# Nanobody variants against a YCII-related domain-containing protein

The target is a YCII-related domain-containing protein: MMIFAVLFEDDFARAVEIRRRFMPEHLSFLERHGSAILTAGPLRDVAGEPMGGLWLVDAEDADSVSKLIEADPFWPVGLRRSHRILEWQRVFHQGRTLAPTAPTIETRNPPPLPGKGLEA

The starting nanobody, numbered sequentially along its chain, is: QVQLVESGGGLVQPGGSLRLSCAASGFTISDYAMIWVRQAPGKGPEWIAYIFEEVTKFRDDSTKGRFTISRDNAKNTLYLQMTSLKPEDTALYYCARPTSFEPGGLYRGPGTQVTVSS

Backbone model:
Amino acid sequence: MMIFAVLFEDDFARAVEIRRRFMPEHLSFLERHGSAILTAGPLRDVAGEPMGGLWLVDAEDADSVSKLIEADPFWPVGLRRSHRILEWQRVFHQGRTLAPTAPTIETRNPPPLPGKGLEA
Amino acid sequence: QVQLVESGGGLVQPGGSLRLSCAASGFTISDYAMIWVRQAPGKGPEWIAYIFEEVTKFRDDSTKGRFTISRDNAKNTLYLQMTSLKPEDTALYYCARPTSFEPGGLYRGPGTQVTVSS
Repeated sequence: MMIFAVLFEDDFARAVEIRRRFMPEHLSFLERHGSAILTAGPLRDVAGEPMGGLWLVDAEDADSVSKLIEADPFWPVGLRRSHRILEWQRVFHQGRTLAPTAPTIETRNPPPLPGKGLEA
Repeated sequence: QVQLVESGGGLVQPGGSLRLSCAASGFTISDYAMIWVRQAPGKGPEWIAYIFEEVTKFRDDSTKGRFTISRDNAKNTLYLQMTSLKPEDTALYYCARPTSFEPGGLYRGPGTQVTVSS
């Protein structure tokens, strides 16, 4: 099990309307998957401008994270203009340095290949 | 290999009903979010219904009371039941499974034509 950080960029021209319409379903989705999605929230810059969102996800691999992204109601309706899935290692927490997880010889699953949606 | 094949379209009079089917293969439909999309002549594609787990959502009120999205997991098939059809519902309808490989990515089928006219 690994922790992944997901950074989203949103379509800011449509974000207010999309969030108004789909926030209830999005929050329900997050609650149903709260054992994997450890935290989620919007990002803003220091001037207060919206920047997207951040998830921390406990999952076996990046493909599992991709399934969650794809199932979030915000995804098919076009809120997310792009995303990045990054491995994240907690090395410091609540005033304590944590022992790093030793790298394994086994390779992690590769990131999902750039997709070509099924064309008609 | 992911495949989606739509059926059930056709010519129908205003006020009529159709049930669209989307047979899925290469994946288990209940494990993924699924959507119905339509594209009317001269217009861009428009998602109309979403289902994941026990949650459904429709794009707007113009379809909400007239359309129902459902699935039969034993048959690996998604459905769109349409009633009270109007000429503005005329479009190519296709089902899709969203992907995260690229923004707006979809696995989709070839679609089934729905034509509502007198």

All structures and shifts in binding described here come from a computer model's assessment of predicted interfaces, with nothing measured.

Step 1. P98K/F101W/Y107Q changes the nanobody's CDR3 loop, where P98 rests on target P76, and F101 and Y107 touch L113 and L118 in the target's tail. Predicted binding is far weaker, so the starting design remains the parent. The model cannot place the variant reliably. Losing the rigid proline may loosen the loop, but its effect cannot be separated from the other replacements.

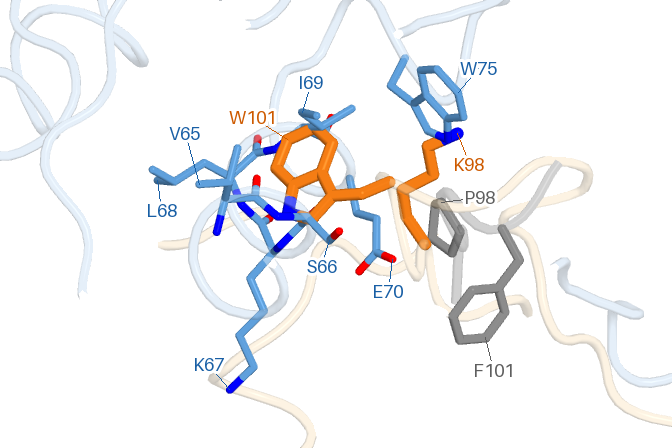
F101W and P98K laid onto the parent's pose near target K67, E70 and W75, with old side chains gray, new ones orange and target residues blue. Throughout, dashed lines are the polar contacts of just the one model drawn; the discussion ignores those that don't recur across predictions.

Step 2. Y32E/R59W/L106Q reaches all three CDRs. Binder Y32 leans on target K67, the backbone of R59 hydrogen-bonds to target R21, and L106 has no lasting contact. The calculation strongly disfavors the variant and settles on no clear complex. Glutamate near a lysine and removal of an arginine near another both look sensible, so charge matching alone seems a poor guide.

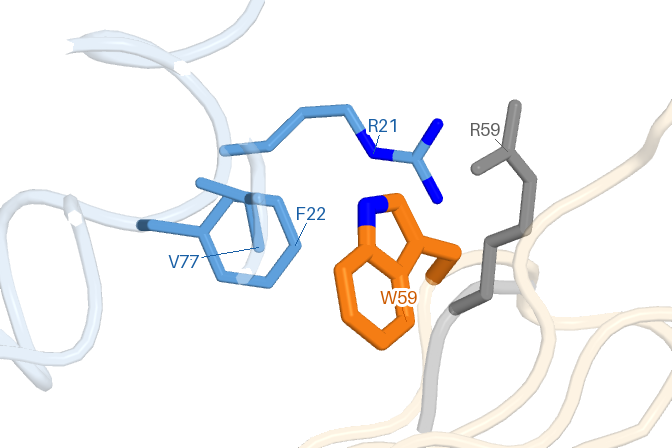
R59W beside target R21, F22 and V77.

Step 3. Y50E/F52M/P98A replaces two CDR2 aromatics and the proline that meets target P76. Y50 hydrogen-bonds to the backbone of target A71 and lies against P73 and P76, while F52 nestles among target F29, H33 and A71. By the model, this variant is much less likely to bind. No dependable pose emerges, plausibly because this largely nonpolar patch suits rings better than a charge and a flexible chain.

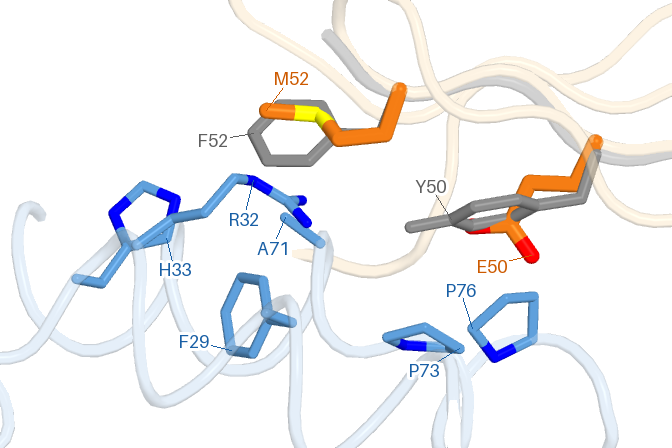
Y50E and F52M overlaid on the parent's pose, with target F29, H33, A71, P73 and P76.

Step 4. P103F/L106P/Y107S alters the later part of CDR3. P103 touches target R81, Y107 touches target L118, and L106 lacks a steady partner. Predicted binding falls steeply, and the parent stays. The new contacts are uncertain, though moving a proline changes where a backbone can bend and could reshape the loop.

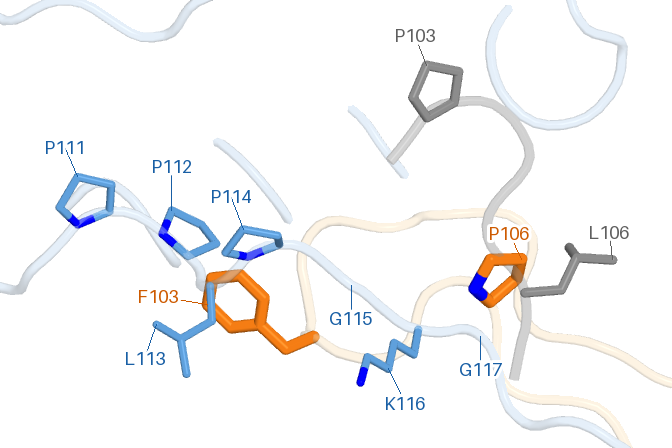
P103F and L106P laid onto the parent's pose beside target residues P111 through G117.

Step 5. Y50F/E53F/R59Y edits CDR2. In the parent, E53 forms a salt bridge with target R32 and a hydrogen bond to H33, while Y50 bonds to target A71 and the R59 backbone to target R21. The combination is heavily disfavored by the calculation, with no trustworthy pose. Phenylalanine has neither a hydroxyl nor a carboxylate, so lost polar bonds at positions 50 and 53 are a likely cost.

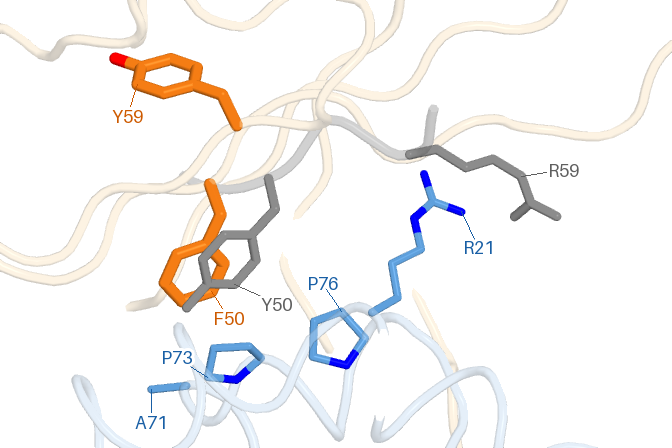
Y50F and R59Y with target R21, A71, P73 and P76.

Step 6. A33V/E53T/F101L changes the CDR1 alanine against target A71, the glutamate that engages target R32 and H33, and the phenylalanine on target L113. Modelled binding is far weaker, and the complex is left unresolved. Threonine cannot supply the salt bridge and valine may crowd a close fit, but neither is tested alone.

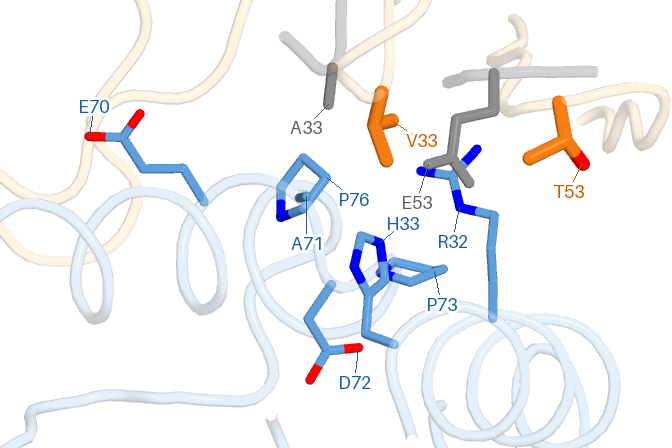
A33V and E53T near target R32, H33, A71 and P73.

Step 7. V55I adds a single carbon to a CDR2 side chain that rests against target R32. The model rates the variant much less likely to bind, so the parent keeps valine. There is no reliable pose to inspect, and the contacts do not explain why so mild a replacement costs so much in this parent.

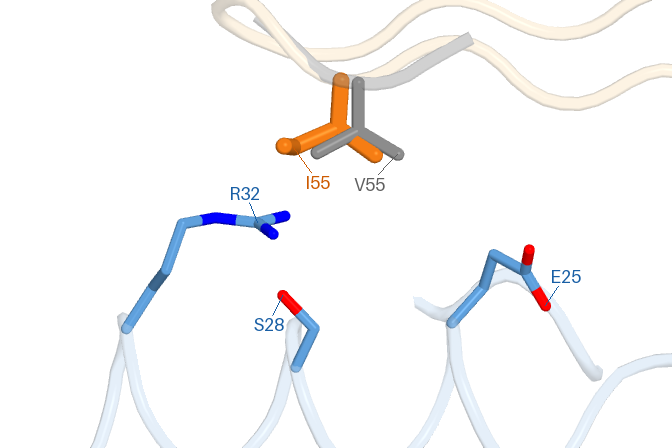
V55I beside target E25, S28 and R32.

Step 8. Y107L swaps the CDR3 tyrosine touching target L118 for a smaller, nonaromatic side chain. The calculation disfavors it by a wide margin and finds no convincing placement. Leucine is still hydrophobic, which suggests that the tyrosine's ring or hydroxyl matters, either against the target or in supporting its own loop.

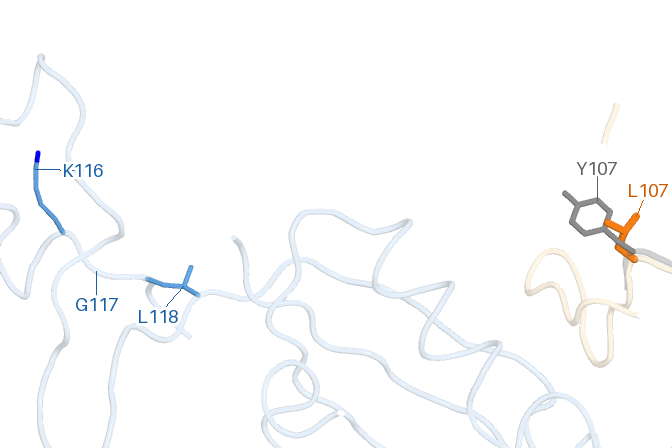
Y107L with target K116, G117 and L118.

Step 9. Y32F/Y50S/K57R replaces the tyrosine on target K67, the tyrosine on target A71, P73 and P76, and a CDR2 lysine. K57 hydrogen-bonds to the backbone of target R21, lies along F22 and E25, and forms a salt bridge with E25. Predicted binding drops sharply, leaving no well-defined interface. Serine is the biggest chemical departure, although the two conservative replacements may also contribute.

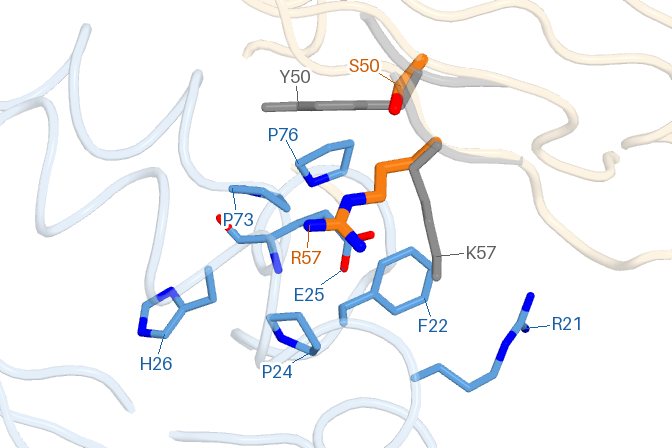
K57R and Y50S overlaid on the parent's pose, near target R21, F22, E25, P73 and P76.

Step 10. Y50G/S100Q/Y107D removes the rings facing the target's P73/P76 patch and L118, and lengthens a CDR3 serine. S100 hydrogen-bonds to target S66 and E70 and tucks against W75. This variant is far less likely to bind, by the model, and its position is uncertain. Glutamine may not fit where serine does, and either lost tyrosine could add to the penalty.

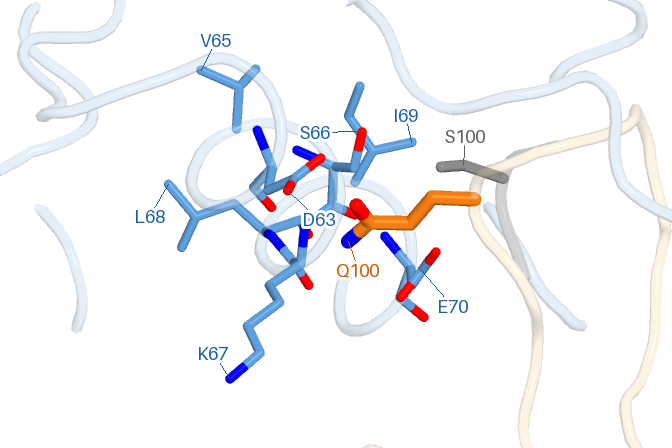
S100Q laid onto the parent's pose beside target S66, K67 and E70.

Step 11. Y50S alone shortens the side chain that bonds to target A71 and covers P73 and P76. Predicted binding is weaker, and the parent is retained. The pose is unclear, but serine probably cannot reach A71 or cover the prolines. The loss is milder than in step 9, hinting that Y32F, K57R or both carry a further cost there.

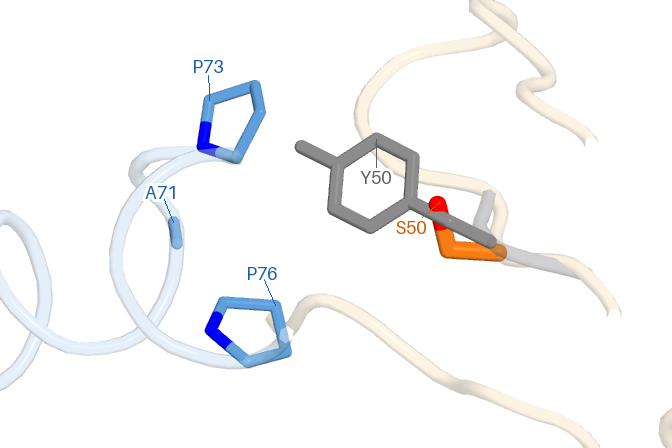
Y50S overlaid on the parent's pose, with target A71, P73 and P76.

Step 12. T99M changes a CDR3 residue whose backbone hydrogen-bonds to target W75. It is strongly disfavored by the calculation, which gives no dependable complex. Methionine has the same backbone atoms, so the effect may be indirect: the short, branched threonine could help hold the loop in shape for that bond.

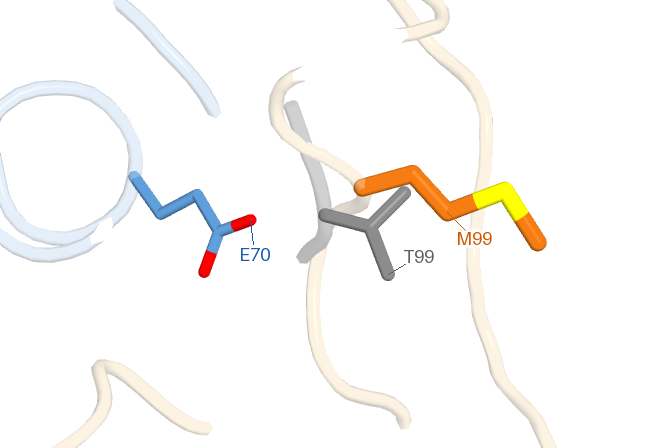
T99M near target E70.

Step 13. V55I/K57A/L106Y changes the valine on target R32, the lysine engaging target R21, F22 and E25, and a CDR3 leucine with no regular contact. Predicted binding is far stronger, and this variant becomes the parent. I55 spreads over E25, S28, F29 and R32 on a target helix. A57 still touches target F22 and E25 without the lysine's polar bonds, and Y106 finds no steady partner. Elsewhere, binder E53 settles against target R32, binder E54 and D61 gain salt bridges to target R32 and R21 respectively, and the close approach of like charges between binder R59 and target R21 disappears. Since V55I alone is disfavored, its effect evidently depends on its companions. Trimming the lysine may let CDR2 seat differently, but a role for Y106 cannot be excluded.

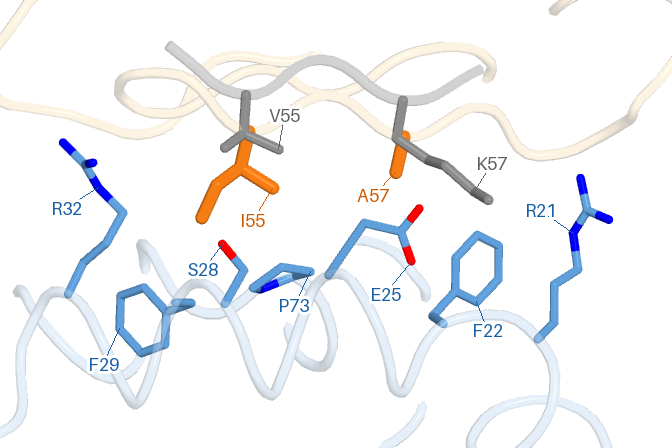
V55I and K57A with target R21, F22, E25, S28, F29 and R32.

Step 14. E54W replaces the CDR2 glutamate that now lies against target R32 and pairs with its charge. Relative to the new parent, the model finds binding much less likely, so E54 stays. The variant has no settled pose. Tryptophan can stack on arginine, but that apparently cannot offset the lost salt bridge or the added bulk.

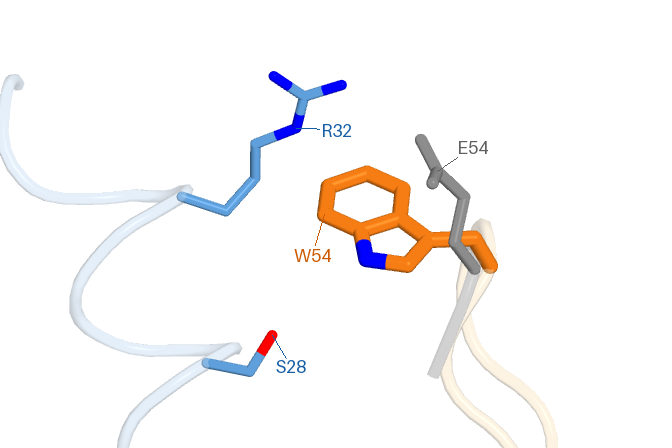
E54W beside target S28 and R32.

Step 15. F52Y adds a hydroxyl to the CDR2 ring lodged among target F29, H33 and A71. The calculation strongly disfavors it. Tyrosine keeps the same neighbors, but binder E53 no longer presses against target R32. The hydroxyl may be hard to accommodate in a snug, mostly nonpolar site, though the visible change is small for so large a penalty.

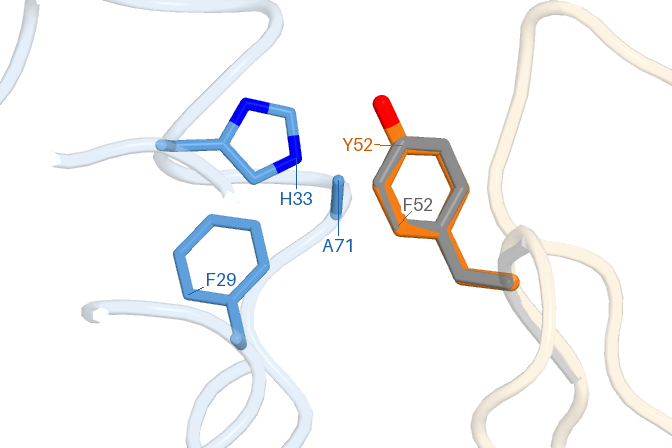
F52Y among target F29, H33 and A71.

Step 16. P103I exchanges the CDR3 proline on target R81 for a branched hydrophobic residue. Predicted binding is about the same, and the parent keeps proline. Isoleucine also touches R81, suggesting that either nonpolar side chain can serve and that the loop does not need proline's rigidity here.

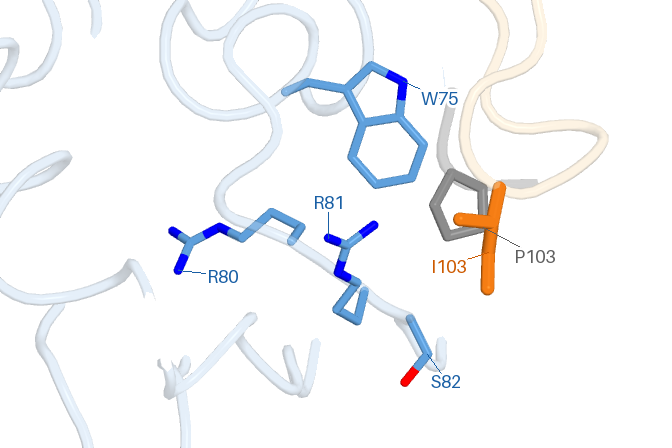
P103I near target W75, R80, R81 and S82.

Step 17. F52E/E54D/A57R alters the ring on target F29, H33 and A71, the glutamate paired with target R32, and the alanine against target F22 and E25. Modelled binding is much weaker, and the variant is dropped. Its contacts cannot be assigned with confidence. A charge in the nonpolar site, a shorter reach to R32 and renewed bulk at position 57 are all possible causes.

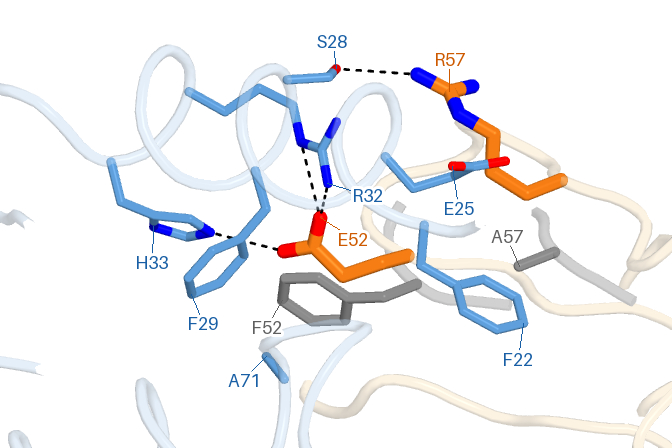
F52E and A57R with target F22, E25, F29, H33 and A71.

Step 18. I29F enlarges a binder CDR1 residue that has no consistent contact with the target. The calculation favors it, and it becomes the parent. The new phenylalanine makes no steady contact either, but nearby binder D31 gains a salt bridge to target K67. The ring may change how CDR1 sits against the nanobody's body, turning D31 toward its partner.

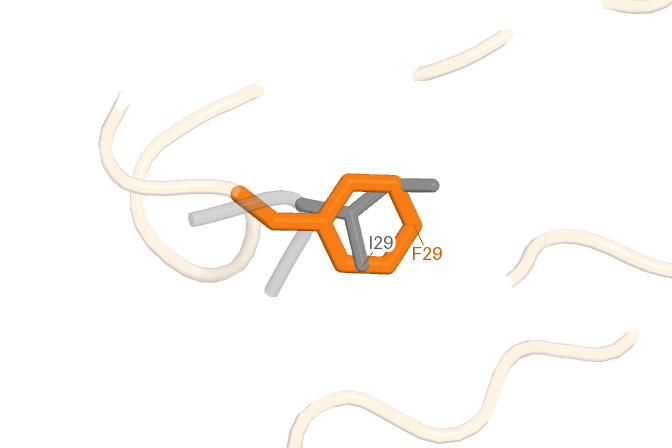
I29F in the binder, with no target residue close enough to be drawn.

Step 19. E102Y replaces a CDR3 glutamate that only grazes target W75. Predicted binding is essentially unchanged, so the replacement is not kept. Tyrosine brushes W75 just as lightly, and the position probably contributes little with either side chain.

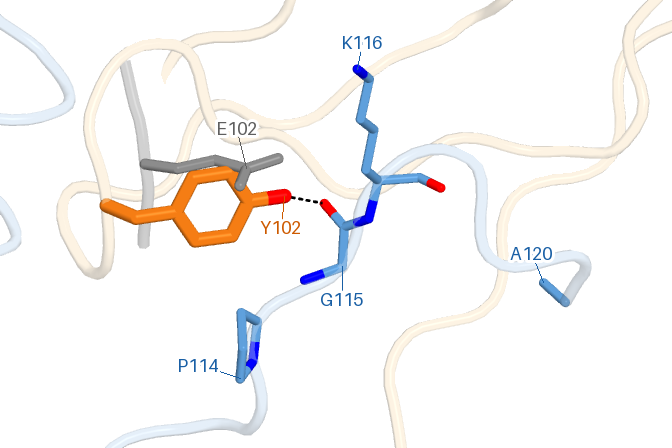
E102Y with target P114, G115, K116 and A120.

The best design overall comes from step 18 and carries I29F/V55I/K57A/L106Y. Its modelled interface is confident, and its predicted binding is far stronger than that of the starting nanobody.

Its sequence is: QVQLVESGGGLVQPGGSLRLSCAASGFTFSDYAMIWVRQAPGKGPEWIAYIFEEITAFRDDSTKGRFTISRDNAKNTLYLQMTSLKPEDTALYYCARPTSFEPGGYYRGPGTQVTVSS

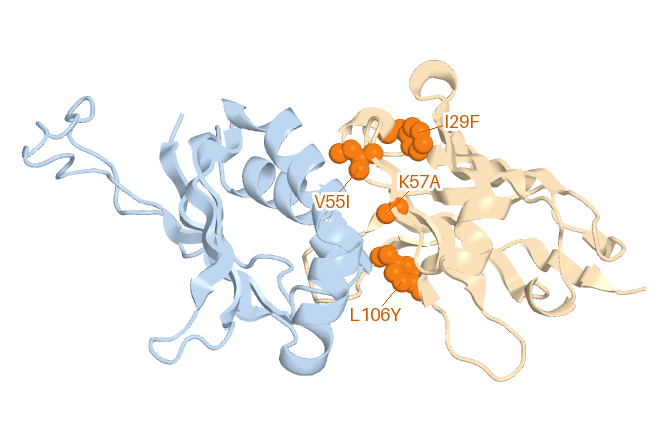
The whole final complex, with the target pale blue, the binder pale orange and the side chains that differ from the start as orange spheres.

Against this target, the predictions favor a CDR2 that combines aromatic packing with acidic side chains. Binder position 50 prefers tyrosine, which covers target P73 and P76 and reaches the A71 backbone. Position 52 prefers phenylalanine against target F29, H33 and A71, and glutamates at 53 and 54 pair with target R32. Isoleucine at 55 and a small alanine at 57 suit the target helix, but are favored only as a set with Y106. Binder D61 and D31 add salt bridges to target R21 and K67, the latter appearing with phenylalanine at binder position 29.

In CDR3, the favored design keeps the compact P98, T99 and S100 against target P76, W75 and E70. It also keeps Y107, although that residue's contact with the target's tail is absent from the final interface. Positions 102 and 103 tolerate the single replacements tried. The predictions argue against shrinking Y50, adding a hydroxyl to F52, trading away the glutamates facing target R32, putting methionine at 99 or leucine at 107, and introducing I55 on its own.